# Shaping a minibinder for a Coprococcus DUF1934 protein

A tyrosine, offering both an aromatic ring and a hydroxyl group, sits among the methionine-rich strands of this binding site, with loops carrying acidic residues around it. The target is a DUF1934 domain-containing protein from Coprococcus, and the sequence used may be one domain of it.

Target sequence: MVKNVTVTVVGEQRTSREENNVEPIELVTRGSLHEKDGVFYLKYDEYYEDLEKPARNLLKFDKLGLDLTKKGEVSAAMSFRSGETREAFYSTPVGMMNISILTEGYQLVETEKGLGLVVVYVMDYGNECVSFNVLRITVE

The binder is a helical miniprotein of 70 residues.

Starting design: SRIRRRAEKAIKLAREIAEDKFGGRLLRKAFRIINYLAGVPPNEFSSLEEAEEELEELLEEYEEERRRRR

The two are predicted to dock like this:
């Protein structure tokens, strides 16, 4: 059954583990949530001031991991499983960039009022560690 | 769109930096910009103008480093 929900997405991005003064980016929006057999499917849109079309997100997740697909000006596909390195993609109409993502941690918490998940991950490209990230999502 | 064009430019620059093997510092700067422009992880941009400024600065740094290594 599909439910209308409030989605809060908080992202932190560092260029090193010890970087200070990182301001998290917060998005609060409406979305839809569907559950089947312990798997959750979350859809939400991101709106930009200078664009008429939103970026559309589909998140498929359970207690073991998260698959994220984003369709927008830059499209993305990412898969997160704790302790695993997986291939991710950024794409535009003219090209694709492959990035390795190591998931350092993943947690899903179910409560009476909703869901919360946290992903801690590292992006690698060109034999370099290029980004250190925390993604937090609350669904209510 | 400006977001798409800037993202394509930043991605191309990241490839060049990686191919030239200039090290992680410039690549990390490129990925900060790419991640902002892509909004991934699901981030809102703080400012498109700020990201564009960072991209121009990165391009200048890359070109200077190329000249220094000749």
């Amino acid at each position: 059954m599909v439910k209308n929900v409030t989605v809060t997405v908080v992202g932190e991005q560092r260029t090193s583990r010890e970087e200070n003064n990182v301001e998290p980016i917060e998005l609060v929006t409406r979305g839809s949530l569907h559950e089947k057999d312990g798997v959750f499917y979350l859809k939400y849109d991101e709106y930009y001031e200078d664009l008429e079309k939103p970026a559309r997100n589909l998140l498929k997740f359970d207690k073991l991991g998260l698959d994220l697909t984003k369709k927008g000006e830059v499209s993305a596909a990412m898969s997160f499983r704790s302790g695993e390195t997986r291939e991710a993609f950024y794409s535009t109409p003219v090209g694709m960039m492959n990035i390795s993502i190591l998931t350092e941690g993943y947690q899903l918490v179910e409560t009476e009022k909703g869901l919360g998940l946290v992903v801690v991950y590292v992006m690698d490209y060109g034999n370099e560690c290029v980004s250190f990230n925390v993604l937090r999502i609350t669904v209510e | 769109s400006r977001i798409r064009r800037r993202a394509e430019k930043a991605i191309k620059l990241a490839r060049e930096i990686a191919e030239d093997k200039f090290g992680g510092r410039l690549l990390r700067k490129a990925f900060r910009i790419i991640n902002y422009l892509a909004g991934v992880p699901p981030n809102e941009f703080s400012s498109l103008e700020e990201a564009e400024e960072e991209l121009e600065e990165l391009l200048e740094e890359y070109e200077e480093e190329r000249r220094r290594r000749r």

Each trial makes one substitution in the working design, the best binder so far, and is judged against it. All structures and effects are model predictions, untested by experiment.

## Trial 1

What does N43I do in the binder's loop after helix 2?

Prediction: The predicted effect is neutral, and the substitution is not kept. Isoleucine rests against target Ile25, which asparagine only grazes, but binder Val40 loses its backbone hydrogen bond to target Tyr90, perhaps offsetting the gain.

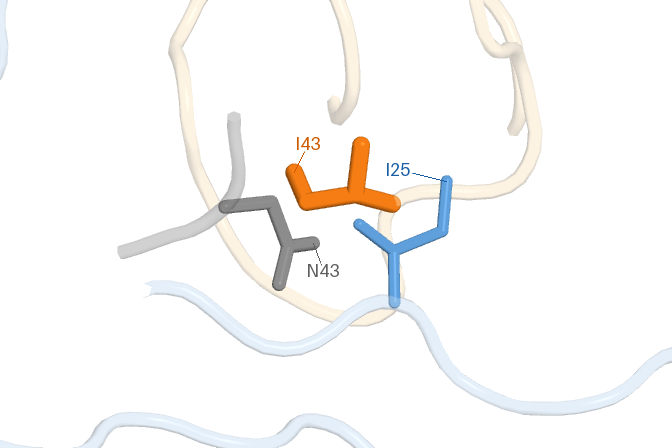
N43I near target Ile25, with the old binder overlaid on the new pose: old side chain gray, new one orange, target residues blue. The close-ups each come from a single predicted structure, whose polar contacts are dashed; only those that persist from model to model count as bonds in the text.

## Trial 2

How does R4G, in helix 1, fare?

Prediction: The variant is less likely to bind, by the model. Arginine forms a salt bridge with target Glu73 and lies against target Pro93. Glycine, lacking a side chain, does neither.

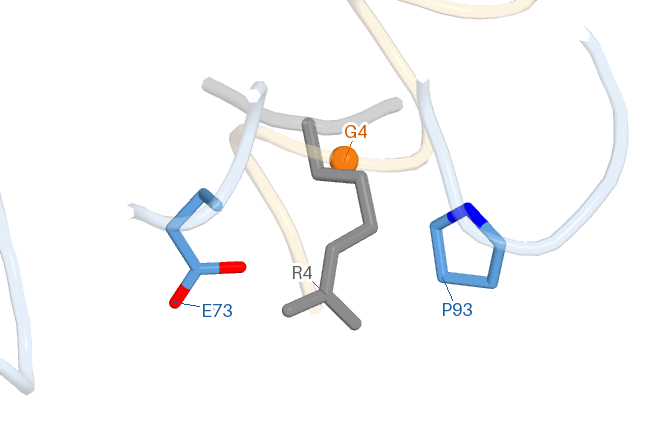
R4G beside target Glu73 and Pro93.

## Trial 3

What follows from I3R, one position earlier?

Prediction: The predicted effect is positive, and I3R enters the working design. Isoleucine touches target Leu51 and Glu73, whereas arginine meets target Tyr48 and forms a salt bridge with Asp50. A long, positive side chain appears to suit this acidic loop.

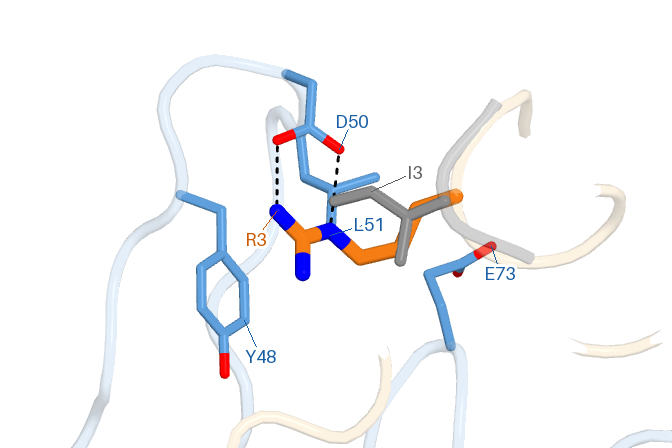
I3R among target Tyr48, Asp50, Leu51 and Glu73.

## Trial 4

What is the effect of F31M in helix 2?

Prediction: It is predicted to be tolerated, without gain, so phenylalanine stays. Methionine keeps the ring's contacts with target Met97, Ile99, Tyr125 and Val130 and adds Met123, suggesting that this hydrophobic patch does not require an aromatic partner.

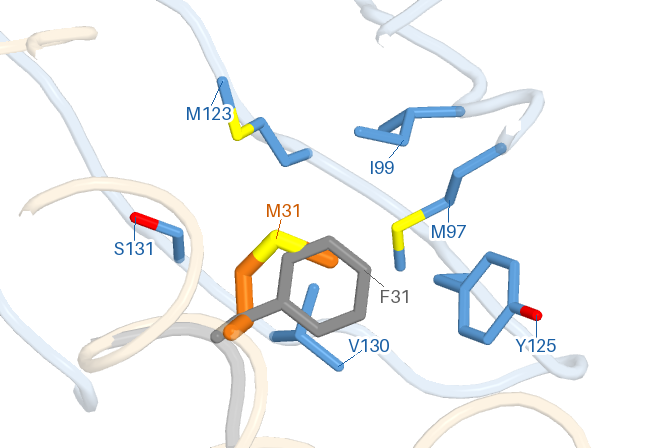
F31M with target Met97, Ile99, Met123, Tyr125 and Val130.

## Trial 5

What happens with N35Q, a turn further along?

Prediction: The variant is far less likely to bind, by the model. Asparagine hydrogen-bonds to target Gln13 and Tyr90, while glutamine keeps only the Gln13 bond. The extra methylene probably misplaces the amide.

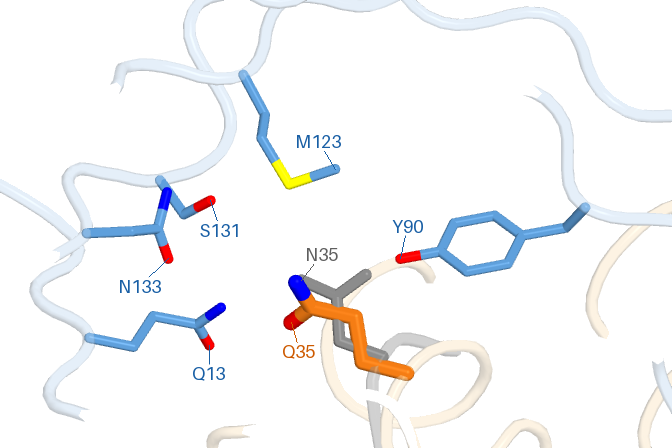
N35Q near target Gln13 and Tyr90.

## Trial 6

How does F31L compare with the working design?

Prediction: The predicted effect is negative. Leucine touches the same target residues as phenylalanine, but binder Arg15 and Ala18 lose contacts with target Met96 and Tyr125, respectively. With less reach than phenylalanine or methionine, leucine may change how the helices settle.

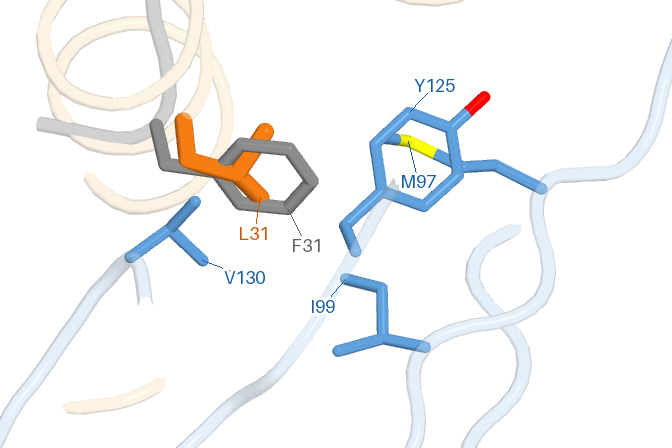
F31L with target Met97, Ile99, Tyr125 and Val130.

## Trial 7

What does R3L do in helix 1?

Prediction: It is predicted to be damaging. Leucine lies against target Tyr48 and Leu51 but cannot pair with Asp50. Hydrophobic contact seems a poor replacement for arginine's salt bridge.

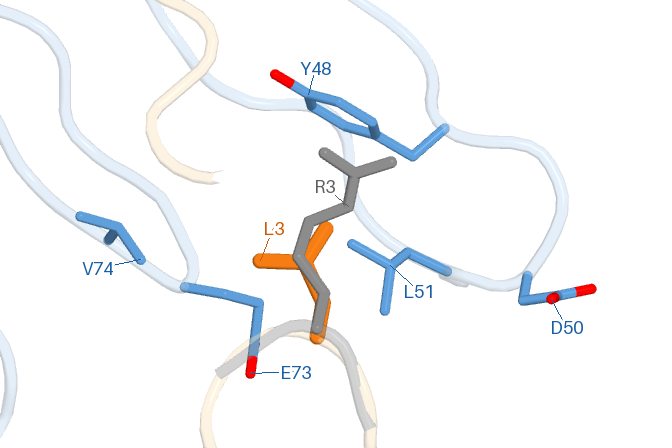
R3L near target Tyr48, Asp50 and Leu51.

## Trial 8

How does A38K, at the end of helix 2, fare?

Prediction: By the model, binding becomes less likely. Alanine nestles against target Val74 and Tyr90, while lysine retains only Tyr90. Binder Glu8 also loses its hydrogen bond to target Thr92, so the long, charged side chain may shift the binder.

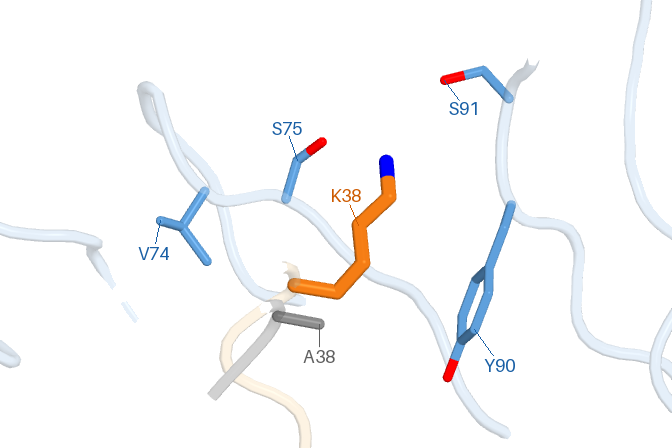
A38K beside target Val74 and Tyr90.

## Trial 9

What follows from F45N in the loop after helix 2?

Prediction: It is predicted to be advantageous and joins I3R in the working design. Neither residue touches the target consistently, so direct contacts do not explain the gain. The loop may settle differently: new hydrogen bonds link binder Val40's backbone to target Gln13 and binder Arg32 to target Thr15, although binder Asn35 loses its bond to Gln13.

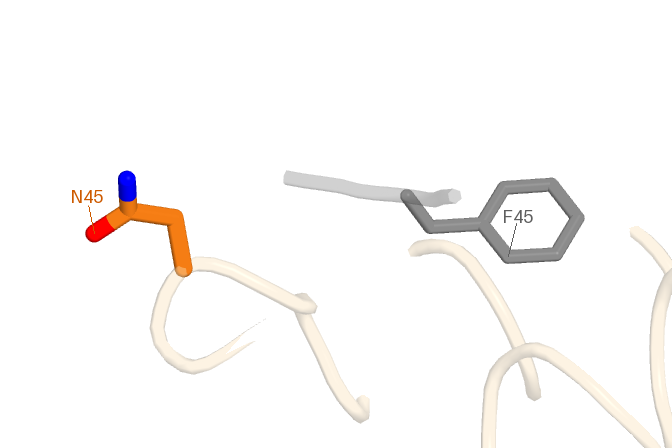
F45N, with the old binder overlaid on the new pose and no target residue close enough to draw.

## Trial 10

What is the effect of R3G?

Prediction: The predicted effect is strongly negative. Glycine gives up arginine's salt bridge to target Asp50 and its contacts with target Tyr48, Leu51 and Glu73. It may also loosen the start of helix 1.

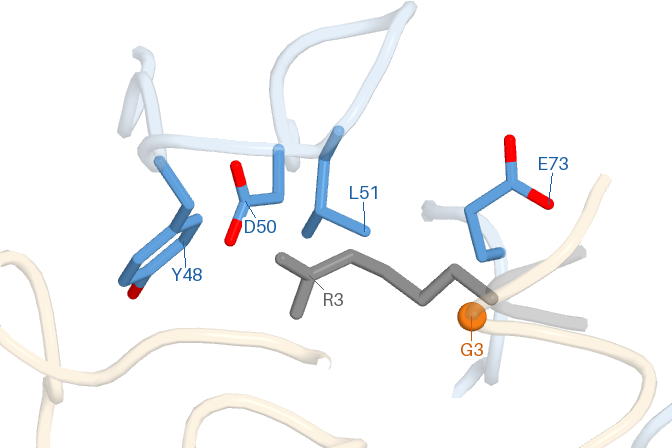
R3G with target Tyr48, Asp50, Leu51 and Glu73.

## Trial 11

What happens next door with R4V?

Prediction: This variant is much less likely to bind, by the model. Valine still touches target Glu73 and Pro93 but forms no salt bridge. Together with R4G, this suggests that the charge pair matters beyond simple contact.

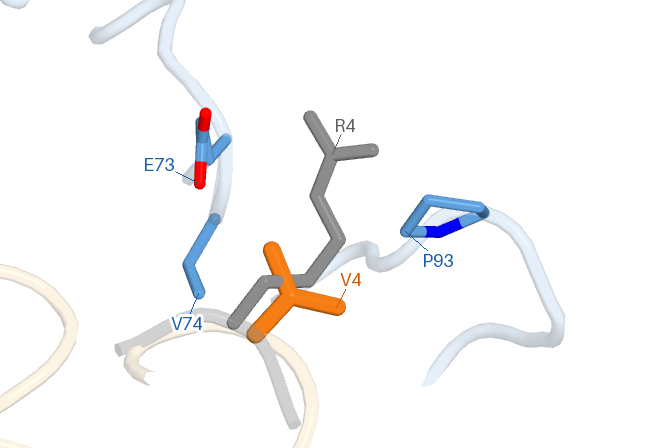
R4V beside target Glu73, Val74 and Pro93.

## Trial 12

How does G24R, early in helix 2, fare?

Prediction: It is predicted to be tolerated, but brings no improvement and is not kept. Glycine's backbone hydrogen bond to target Glu128 gives way to packing against that residue, with no salt bridge despite the opposite charges.

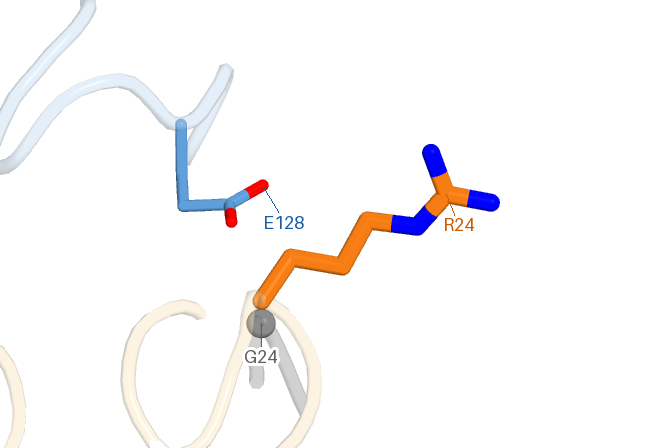
G24R beside target Glu128.

## Trial 13

What does R28Q do, one turn along?

Prediction: Binding is about as likely as before, by the model, and arginine stays. Glutamine preserves the contacts with target Thr15 and Val130 and adds a hydrogen bond to target Cys129's backbone. Positive charge seems dispensable here.

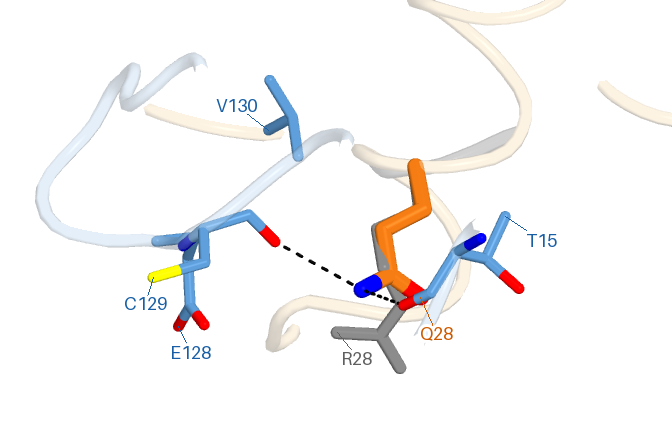
R28Q with target Thr15, Cys129 and Val130.

## Trial 14

What follows from G24K?

Prediction: The predicted effect is negative. Like arginine, lysine trades the backbone hydrogen bond to target Glu128 for packing, so local contacts do not explain why the two differ. Distant losses, including binder Pro41's contact with target Gln13, may contribute.

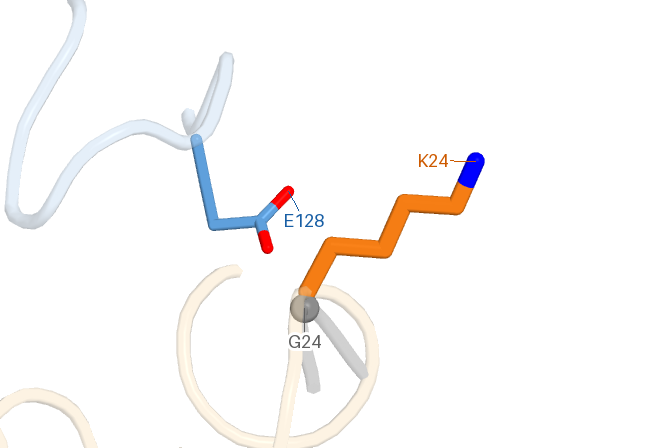
G24K beside target Glu128.

## Trial 15

How does the loop substitution E44I fare?

Prediction: It is predicted to be severely damaging. Glutamate rests on target Leu27 and Tyr47 and hydrogen-bonds to the latter's backbone. Isoleucine touches target Leu27 and Glu46, but its side chain cannot hydrogen-bond, which probably costs the loop an anchor.

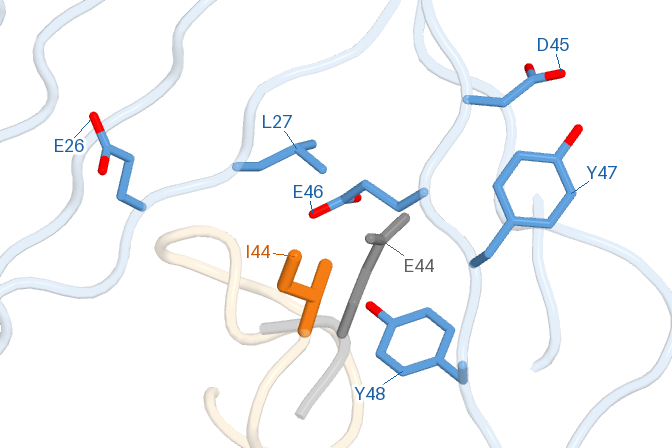
E44I near target Leu27, Glu46 and Tyr47.

## Trial 16

What happens with N43Y in the same loop?

Prediction: By the model, binding becomes far less likely. Tyrosine keeps the contact with target Ile25, but the backbone hydrogen bond to target Tyr48 disappears. The bulky ring may displace the loop; the smaller isoleucine is tolerated, though in the starting design, which lacks this bond.

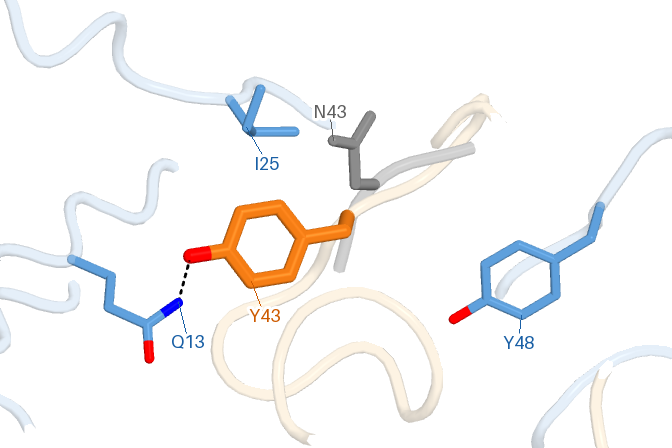
N43Y with target Gln13, Ile25 and Tyr48.

## Trial 17

What is the effect of L27V in the binder's helix 2?

Prediction: The predicted effect is sharply negative. Leucine fits against target Tyr125, Glu128 and Val130, whereas the shorter valine only brushes Tyr125 and Val130. Binder Arg4 also loses its salt bridge to target Glu73, suggesting a wider shift.

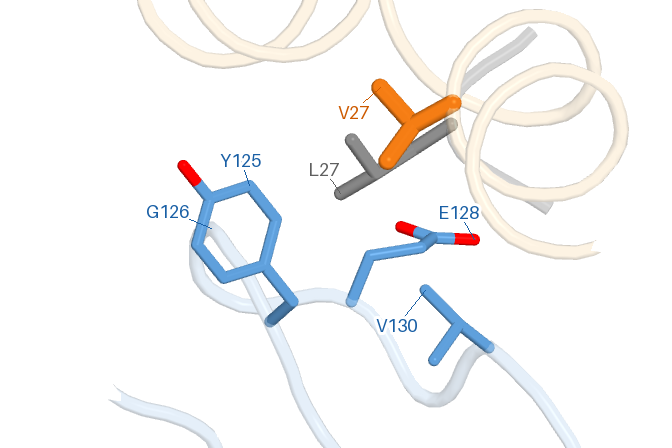
L27V near target Tyr125, Glu128 and Val130.

## Trial 18

How does R3K compare with the working design?

Prediction: It is predicted to be highly damaging. Lysine keeps the charge, yet touches only target Tyr48 and makes no salt bridge to Asp50. Arginine's reach and broad guanidinium group seem to matter.

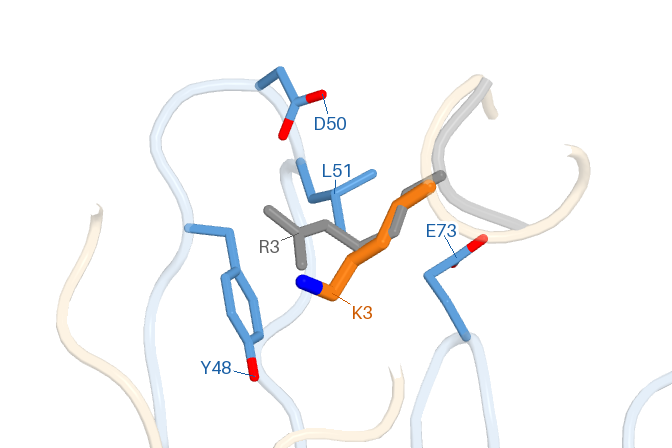
R3K among target Tyr48, Asp50, Leu51 and Glu73.

## Trial 19

What does N35L do in helix 2?

Prediction: The variant is far less likely to bind, by the model. Leucine lies against target Tyr90 and Met123 but lacks asparagine's hydrogen bond to Tyr90. Glutamine loses the same bond, making it a plausible common cause.

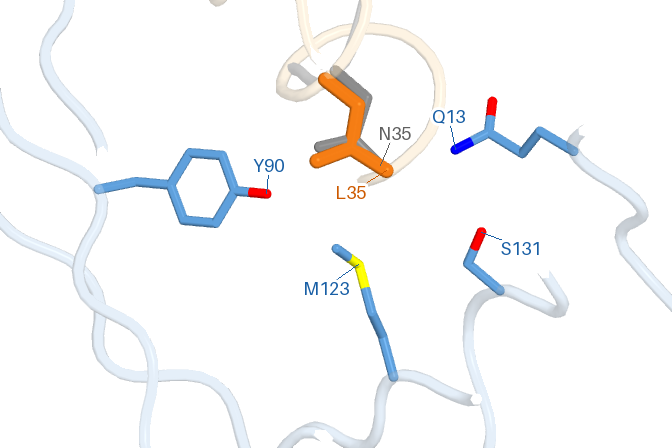
N35L with target Gln13, Tyr90 and Met123.

## What the predictions favor

The best design carries I3R/F45N. By the model, it is far more likely to bind than the starting design, and its interface is predicted with confidence.

Final design: SRRRRRAEKAIKLAREIAEDKFGGRLLRKAFRIINYLAGVPPNENSSLEEAEEELEELLEEYEEERRRRR

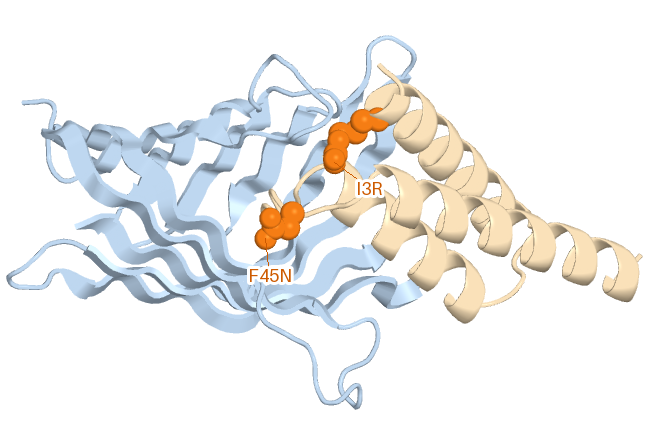
The final complex, target pale blue and binder pale orange, with the I3R/F45N side chains as orange spheres.

At the target's acidic loops, the predictions favor binder Arg3 and Arg4, paired with target Asp50 and Glu73. Glycine and the hydrophobic residues tried do worse at both positions, as does lysine at position 3.

Over the hydrophobic strands, they favor side chains with enough reach: leucine over valine at binder position 27, and phenylalanine or methionine over leucine at 31. Target Tyr90 is best served by the short amide of binder Asn35, rather than glutamine or leucine, with alanine preferred to lysine at 38. Binder position 28 accepts arginine or glutamine, and 24 accepts glycine or arginine more readily than lysine.

In the binder's loop, the predictions favor keeping the hydrogen bonds of Asn43 and Glu44, avoiding tyrosine at 43 and isoleucine at 44. They also prefer asparagine to phenylalanine at 45, a position that appears to shape the interface without steadily touching the target.